Researcher: The target is a plasmid stabilization protein from Campylobacter: MKIIQSPRFVKEINTILSFIAQDSKTRARTFKDELLMQSKDLANMPFRFRKSITSDNDNVRDFIFKGYVIPFLIQDDTITVLGIYKENEWKS

The starting design is a 63-residue minibinder: MSIEEAIELVKEYAKNHTAEEVGDYLKNEKGYSVDEIKEILDNIDDVRYLALKFGVMLYLQSQ

The two are predicted to dock like this:
């Protein structure tokens, strides 16, 4: 099962990483490395993650990381990472 | 190809391609192992490429 990124996620993660990097390049690299480390298990029993609050689709699940919500779509042999946003509320 | 040449190849290719396409290009067309790709990416010391590094490694390690 492969994990791919949606264009929305790419834009959102780049914004978050750029924001952190303005304060500390080291903190931005650490955030990226830790997120990558914890994201490796998305393909392992992906339905164990909670149903996404952003979708009525049961194939969309939420992965929580450091107060961020990362919705992902489970398909036959592909997981698509849909976005990343702060847990406090939806932003467009 | 030197590490420096590989880095510039990655930077140029990424201008018009997704992280998944970059990963496939390095692995399938250039013949690098996942470990070699990780080494190439780790040597890009420019924070503008953090999202690319994340996406390439997430994709390749998920296969």
């Amino acid at each position: 099962m492969k994990i791919i990124q949606s264009p929305r996620f790419v834009k959102e993660i780049n914004t978050i990483l750029s924001f952190i990097a303005q304060d500390s390049k080291t903190r931005a690299r650490t955030f990226k490395d830790e997120l990558l480390m914890q994201s490796k298990d998305l393909a392992n029993m992906p339905f164990r993650f909670r149903k996404s609050i952003t979708s009525d689709n049961d194939n969309v699940r939420d992965f929580i990381f450091k107060g961020y919500v990362i919705p992902f779509l489970i398909q036959d042999d592909t997981i698509t990472v849909l976005g990343i946003y702060k847990e406090n509320e939806w932003k467009s | 190809m030197s590490i420096e040449e590989a880095i510039e190849l990655v930077k140029e290719y990424a201008k018009n391609h997704t992280a998944e396409e970059v990963g496939d290009y390095l692995k399938n067309e250039k013949g690098y192992s996942v470990d070699e790709i990780k080494e190439i990416l780790d040597n890009i010391d420019d924070v503008r490429y953090l999202a690319l590094k994340f996406g390439v490694m997430l994709y390749l390690q998920s296969q």

How does it sit?

Modeller: All structures and binding effects here are computed, not measured. The binder's fourth helix makes most contacts, setting Leu50, Phe54 and Leu58 against a largely hydrophobic target surface. Its Glu20 and Ser62 hydrogen-bond to the backbone of the target's first strand.

Researcher: What happens with arginine in place of the binder's Leu50 and phenylalanine in place of Tyr59?

Modeller: Predicted affinity falls sharply, and no reliable pose emerges. Leu50 rested against target Ala28, Arg29 and Lys32, and Tyr59 against target Ile4. Arginine may be repelled by those basic residues, though neither mutation is isolated.

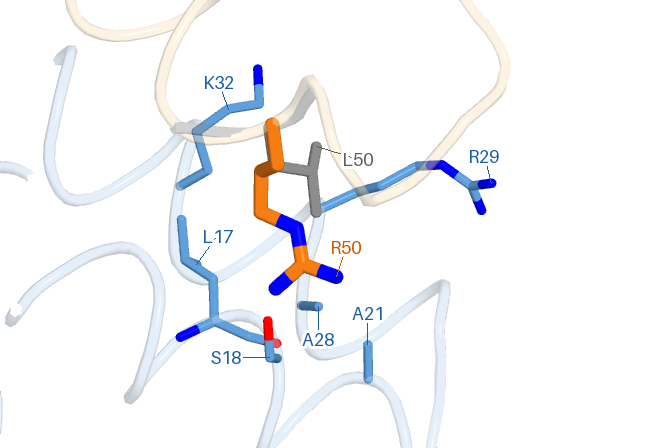
Arginine in place of Leu50, overlaid on the earlier pose, with the old side chain gray, the new orange, and target residues including Arg29 and Lys32 blue. Dashes in these pictures mark polar contacts in a single prediction; the discussion ignores those that don't recur across predictions.

Researcher: And lysine in place of Glu20, with isoleucine in place of Leu50?

Modeller: This candidate is a far poorer predicted binder, with no dependable placement. Lysine reverses the charge where Glu20 hydrogen-bonded to target Gln5's backbone, and isoleucine's branching may fit leucine's site badly.

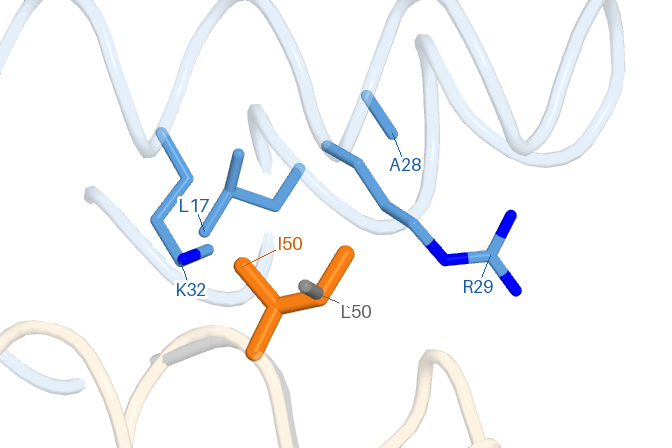
Isoleucine in place of Leu50, overlaid on the earlier pose near target Ala28, Arg29 and Lys32.

Researcher: What about glutamate in place of Asp45 and lysine in place of Ser62?

Modeller: They are predicted to destabilize the complex greatly, leaving its arrangement uncertain. Asp45 formed a salt bridge with target Arg29, and Ser62 bonded to target Ile3's backbone. Longer side chains may spoil either geometry.

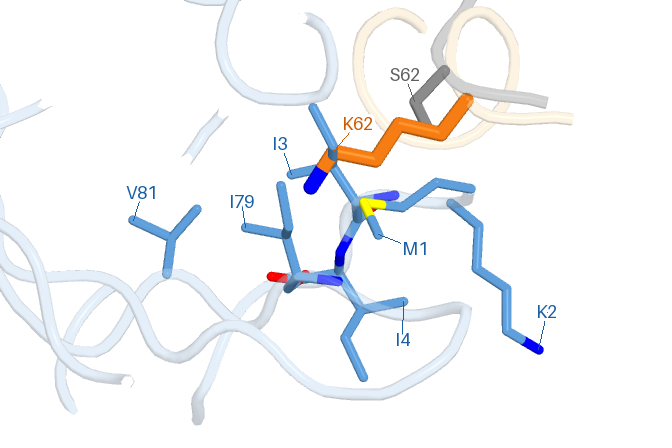
Lysine in place of Ser62, overlaid on the earlier pose beside target Lys2 and Ile3.

Researcher: Tryptophan in place of Met57, with aspartate in place of Tyr59?

Modeller: A large predicted loss, without a trustworthy pose. Tryptophan may crowd target Leu36, which Met57 touched, while aspartate puts charge where tyrosine covered the target's nonpolar Ile4.

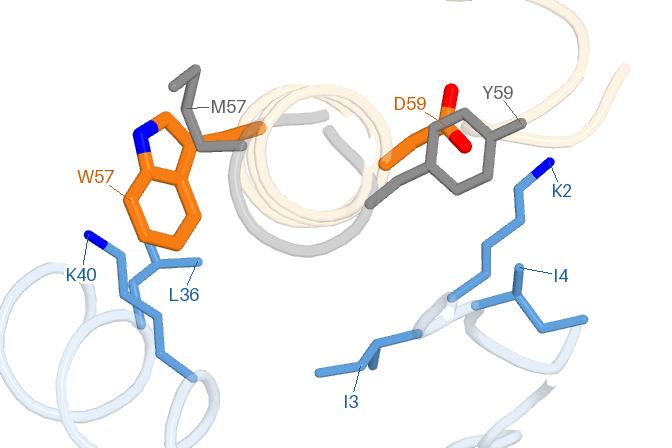
Tryptophan and aspartate in place of Met57 and Tyr59, with target Ile4 and Leu36.

Researcher: How does threonine in place of Ser62 fare?

Modeller: Predicted affinity is essentially unchanged, so the starting design remains the incumbent. Threonine, which also has a hydroxyl, keeps the bond to target Ile3's backbone, though contact with target Lys2 lapses.

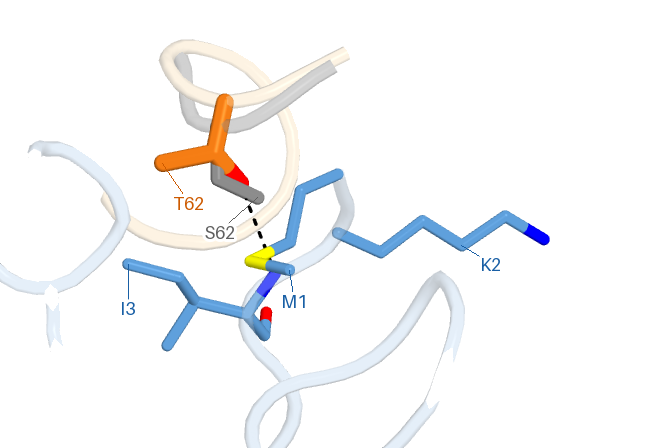
Threonine in place of Ser62, beside target Met1, Lys2 and Ile3.

Researcher: Isoleucine in place of Asp45, plus valine in place of Leu50?

Modeller: These are expected to reduce affinity severely, and the binder cannot be placed reliably. Isoleucine cannot form the salt bridge to target Arg29, and valine may fall short of the surface leucine covered.

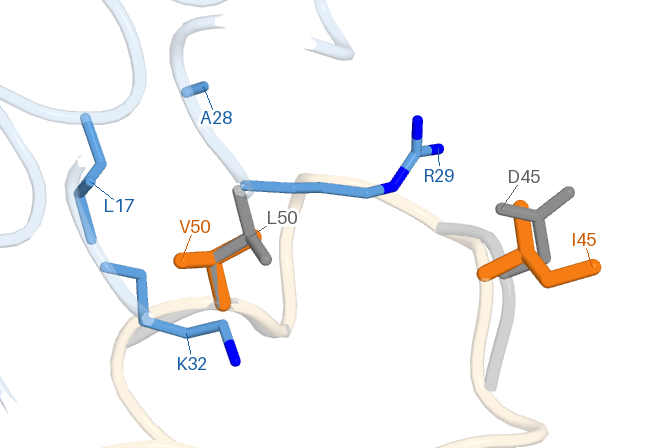
Isoleucine and valine in place of Asp45 and Leu50, overlaid on the earlier pose near target Arg29 and Lys32.

Researcher: What of aspartate in place of Glu20 and asparagine in place of Phe54?

Modeller: Predicted affinity drops steeply, with no convincing pose. Phe54 nestled among target Phe9, Lys32, Leu35 and Leu36, a site that small, polar asparagine probably fills poorly. Aspartate may also be too short to reach target Gln5.

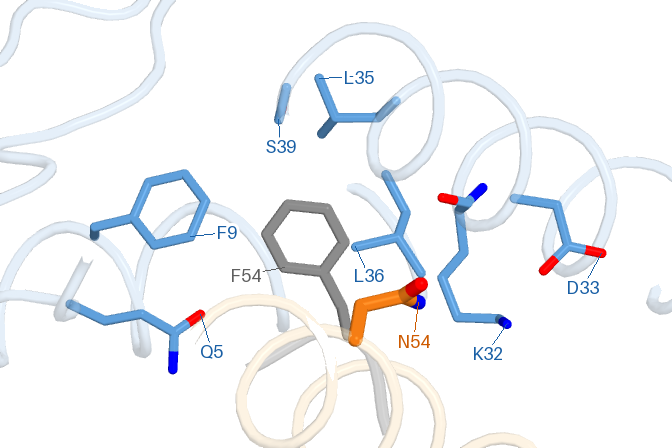
Asparagine in place of Phe54, overlaid on the earlier pose among target Phe9, Leu35 and Leu36.

Researcher: And glutamine in place of Ser62?

Modeller: It is a poorer predicted binder, and its pose is uncertain. Glutamine can form hydrogen bonds, but the spot beside target Ile3 seems to suit the shorter serine and threonine.

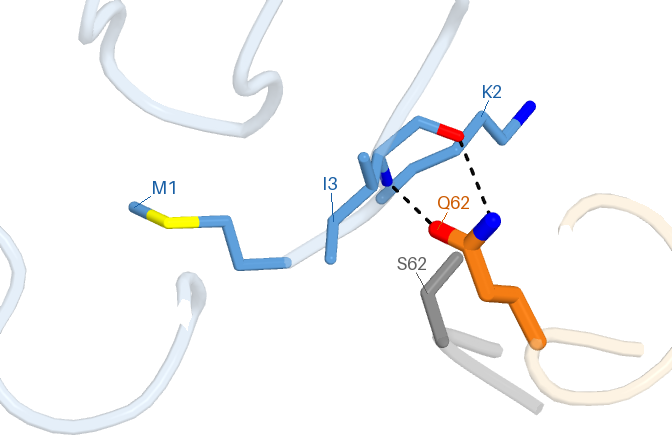
Glutamine in place of Ser62, beside target Met1, Lys2 and Ile3.

Researcher: Glutamate in place of Asp24, with lysine in place of Arg48?

Modeller: Predicted affinity rises sharply, and this candidate becomes the incumbent. Direct contacts explain little: position 24 has no lasting partner, and position 48 only grazes target Asn14, before and after. A backbone hydrogen bond appears between binder Asp45 and target Arg29, but neither mutation can be credited alone.

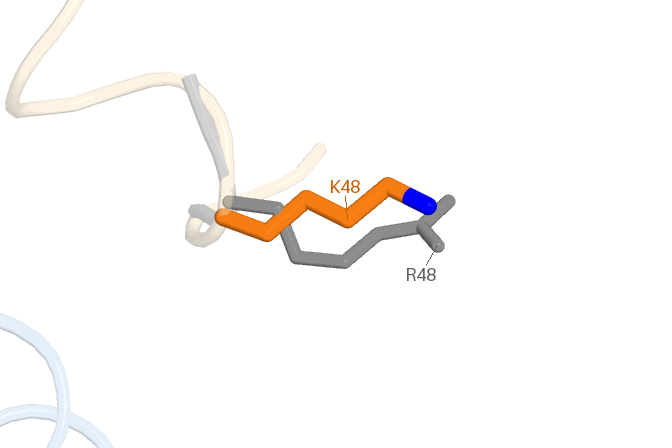
Lysine in place of Arg48, with no target residue near enough to draw.

Researcher: What does alanine in place of Lys53 do?

Modeller: It is predicted to stabilize the complex and is carried forward. Lys53 sat near target Lys32, so alanine, which only brushes that residue, probably relieves repulsion. Binder Asp42 also gains a salt bridge to Lys32, although it approaches the target's like-charged Asp33.

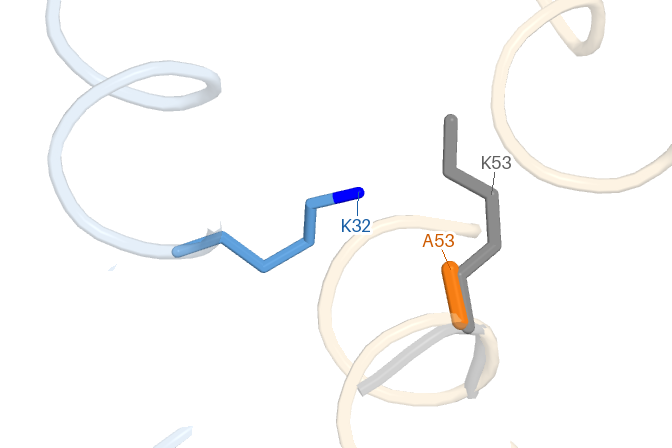
Alanine in place of Lys53, beside target Lys32.

Researcher: Phenylalanine in place of Lys48, and glycine in place of Leu50?

Modeller: A large predicted loss. Position 48 still just skims target Asn14, while glycine gives up leucine's packing against target Ala28, Arg29 and Lys32 and may loosen the helix. New salt bridges elsewhere apparently cannot compensate.

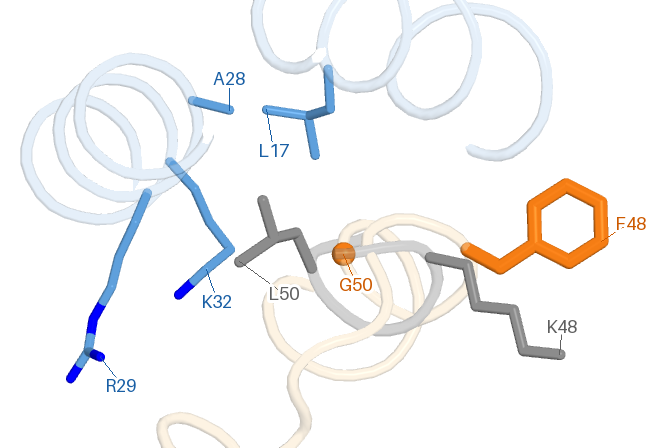
Phenylalanine and glycine in place of Lys48 and Leu50, with target Ala28, Arg29 and Lys32.

Researcher: How about glutamate in place of Asp46 and leucine in place of Gln61?

Modeller: Predicted affinity holds level, and the incumbent stays. Position 46 loses a faint contact with target Arg29, while leucine keeps contact with target Leu36 and adds Lys40.

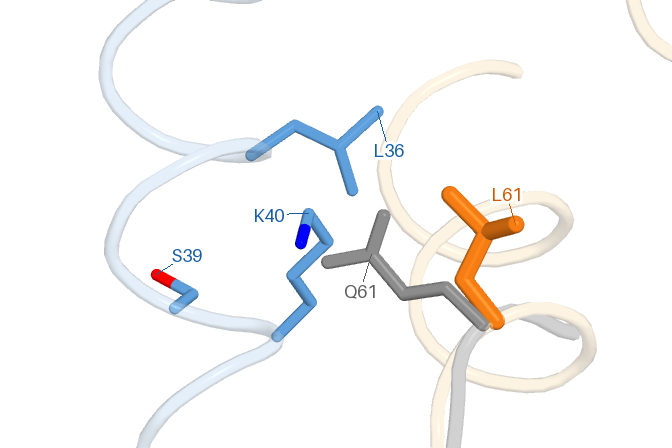
Leucine in place of Gln61, near target Leu36, Ser39 and Lys40.

Researcher: And leucine in place of Gln61 alone?

Modeller: There is no appreciable predicted gain, so it is dropped. Leucine again reaches target Lys40, and binder Leu58 meets target Ser39, but this extra packing seems to matter little.

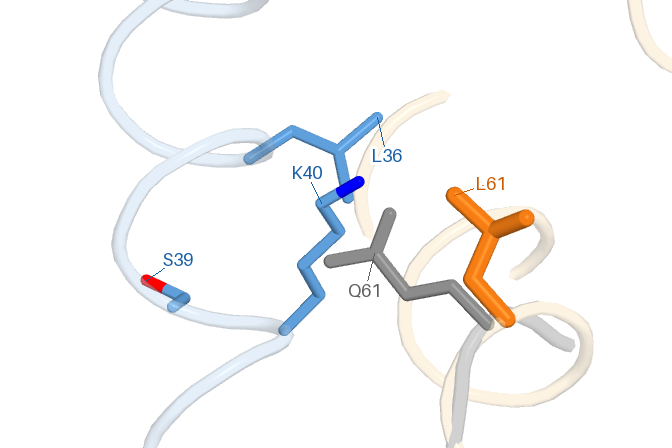
Leucine alone in place of Gln61, with target Leu36, Ser39 and Lys40.

Researcher: Arginine in place of Glu39?

Modeller: Expected affinity stays about the same, as does the incumbent's standing. Neither side chain at this position in the third helix consistently touches the target.

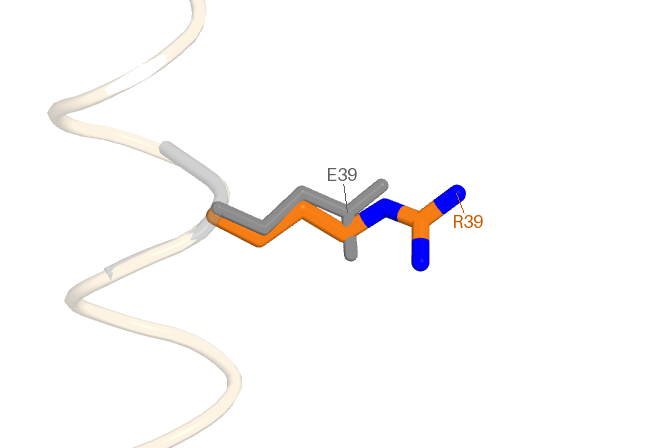
Arginine in place of Glu39, with no target residue within drawing range.

Researcher: What if arginine in place of Glu39 comes with aspartate in place of Glu24?

Modeller: The pair is expected to enhance affinity, and both mutations are kept. Since arginine alone is neutral, restoring Asp24 appears to make the difference, at least alongside Arg39. Neither position steadily engages the target, so contacts do not explain why.

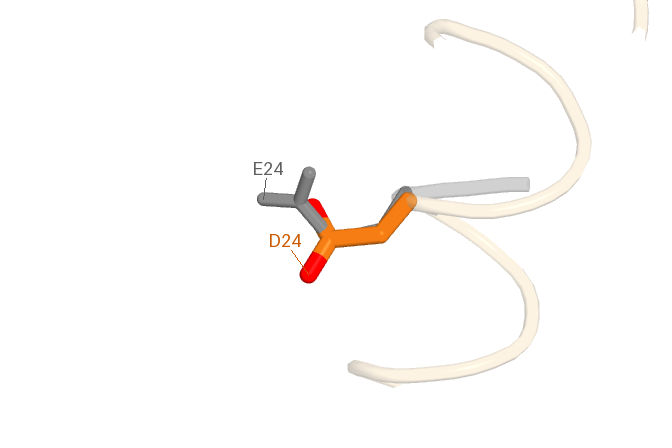
Aspartate in place of Glu24, with no target residue close enough to show.

Researcher: Glycine in place of Ala53, plus arginine in place of Leu58?

Modeller: Together they are predicted to destabilize the complex greatly. Arginine keeps leucine's contacts with target Ile3 and Leu36 and adds hydrogen bonds to Gln5 and Ser39, but binder Glu20 and Tyr59 lose their hold on the target strand. The bulky charge may displace them, while glycine, still grazing target Lys32, may weaken the helix.

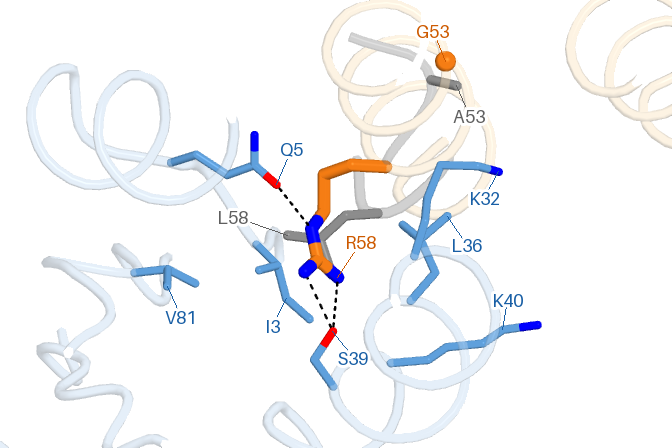
Glycine and arginine in place of Ala53 and Leu58, with target Ile3, Gln5, Lys32, Leu36 and Ser39.

Researcher: What about glutamate in place of Asp42?

Modeller: Predicted affinity scarcely moves, so Asp42 stays. Attraction to target Lys32 and repulsion from target Asp33 both disappear, perhaps cancelling out.

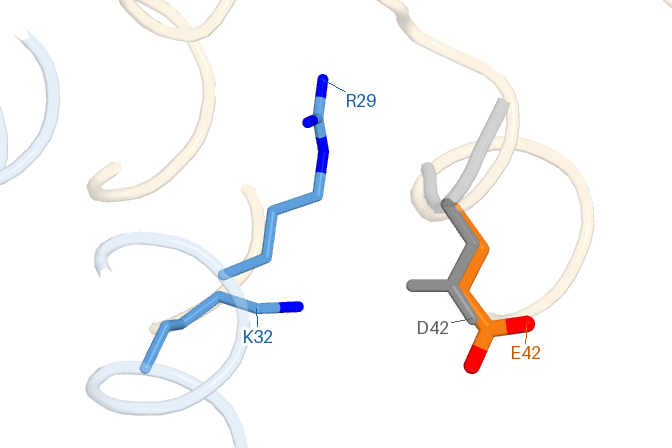
Glutamate in place of Asp42, near target Arg29 and Lys32.

Researcher: Threonine in place of Glu20, with tryptophan in place of Asp42?

Modeller: Predicted affinity falls. Threonine loses the bond to target Gln5's backbone and most contact with Ile4. Position 42 trades its salt bridge to target Lys32 for a backbone hydrogen bond with target Arg29, which binder Leu50 no longer covers. Either mutation could be responsible.

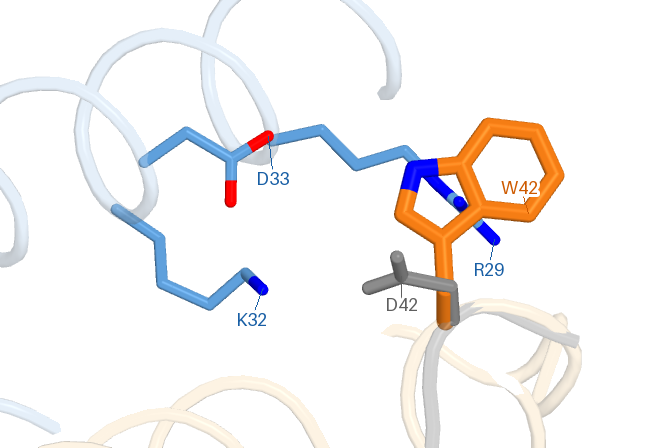
Tryptophan in place of Asp42, near target Arg29, Lys32 and Asp33.

Researcher: Which design is best overall?

Modeller: The one with arginine in place of Glu39, lysine in place of Arg48 and alanine in place of Lys53: MSIEEAIELVKEYAKNHTAEEVGDYLKNEKGYSVDEIKRILDNIDDVKYLALAFGVMLYLQSQ

It is a far better predicted binder than the start, with a confidently modelled interface.

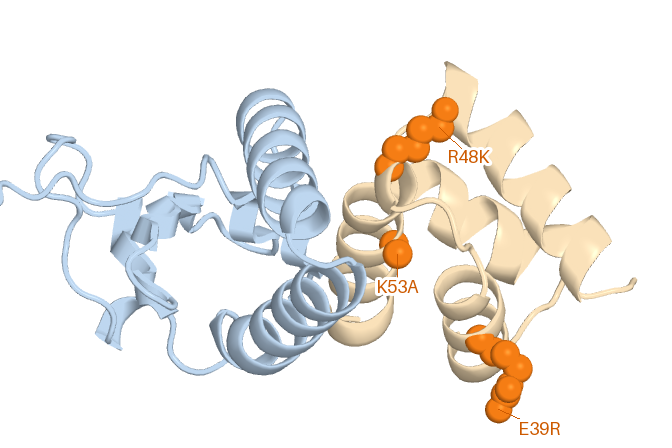
The final complex, target pale blue and binder pale orange, with side chains differing from the start as orange spheres.

Researcher: So what does this target want from a binder?

Modeller: The predictions favor a hydrophobic helix face: Val47 against target Ala21 and Lys25, Leu50 against Ala28, Arg29 and Lys32, aromatic Phe54 among Phe9, Leu35 and Leu36, and Met57, Leu58 and Tyr59 covering Leu36, Ile3 and Ile4. They favor gripping the target strand's backbone through glutamate at binder position 20 and serine or threonine at 62. Near target Lys32, small, neutral alanine at 53 beats lysine, and Lys48, Asp24 and Arg39 are favored together for reasons the contacts leave open.

They argue against positive charge beside target Lys32 and long side chains at binder position 62. Shrinking or charging the hydrophobic face and replacing Glu20 also look costly, though that evidence comes only from paired mutations.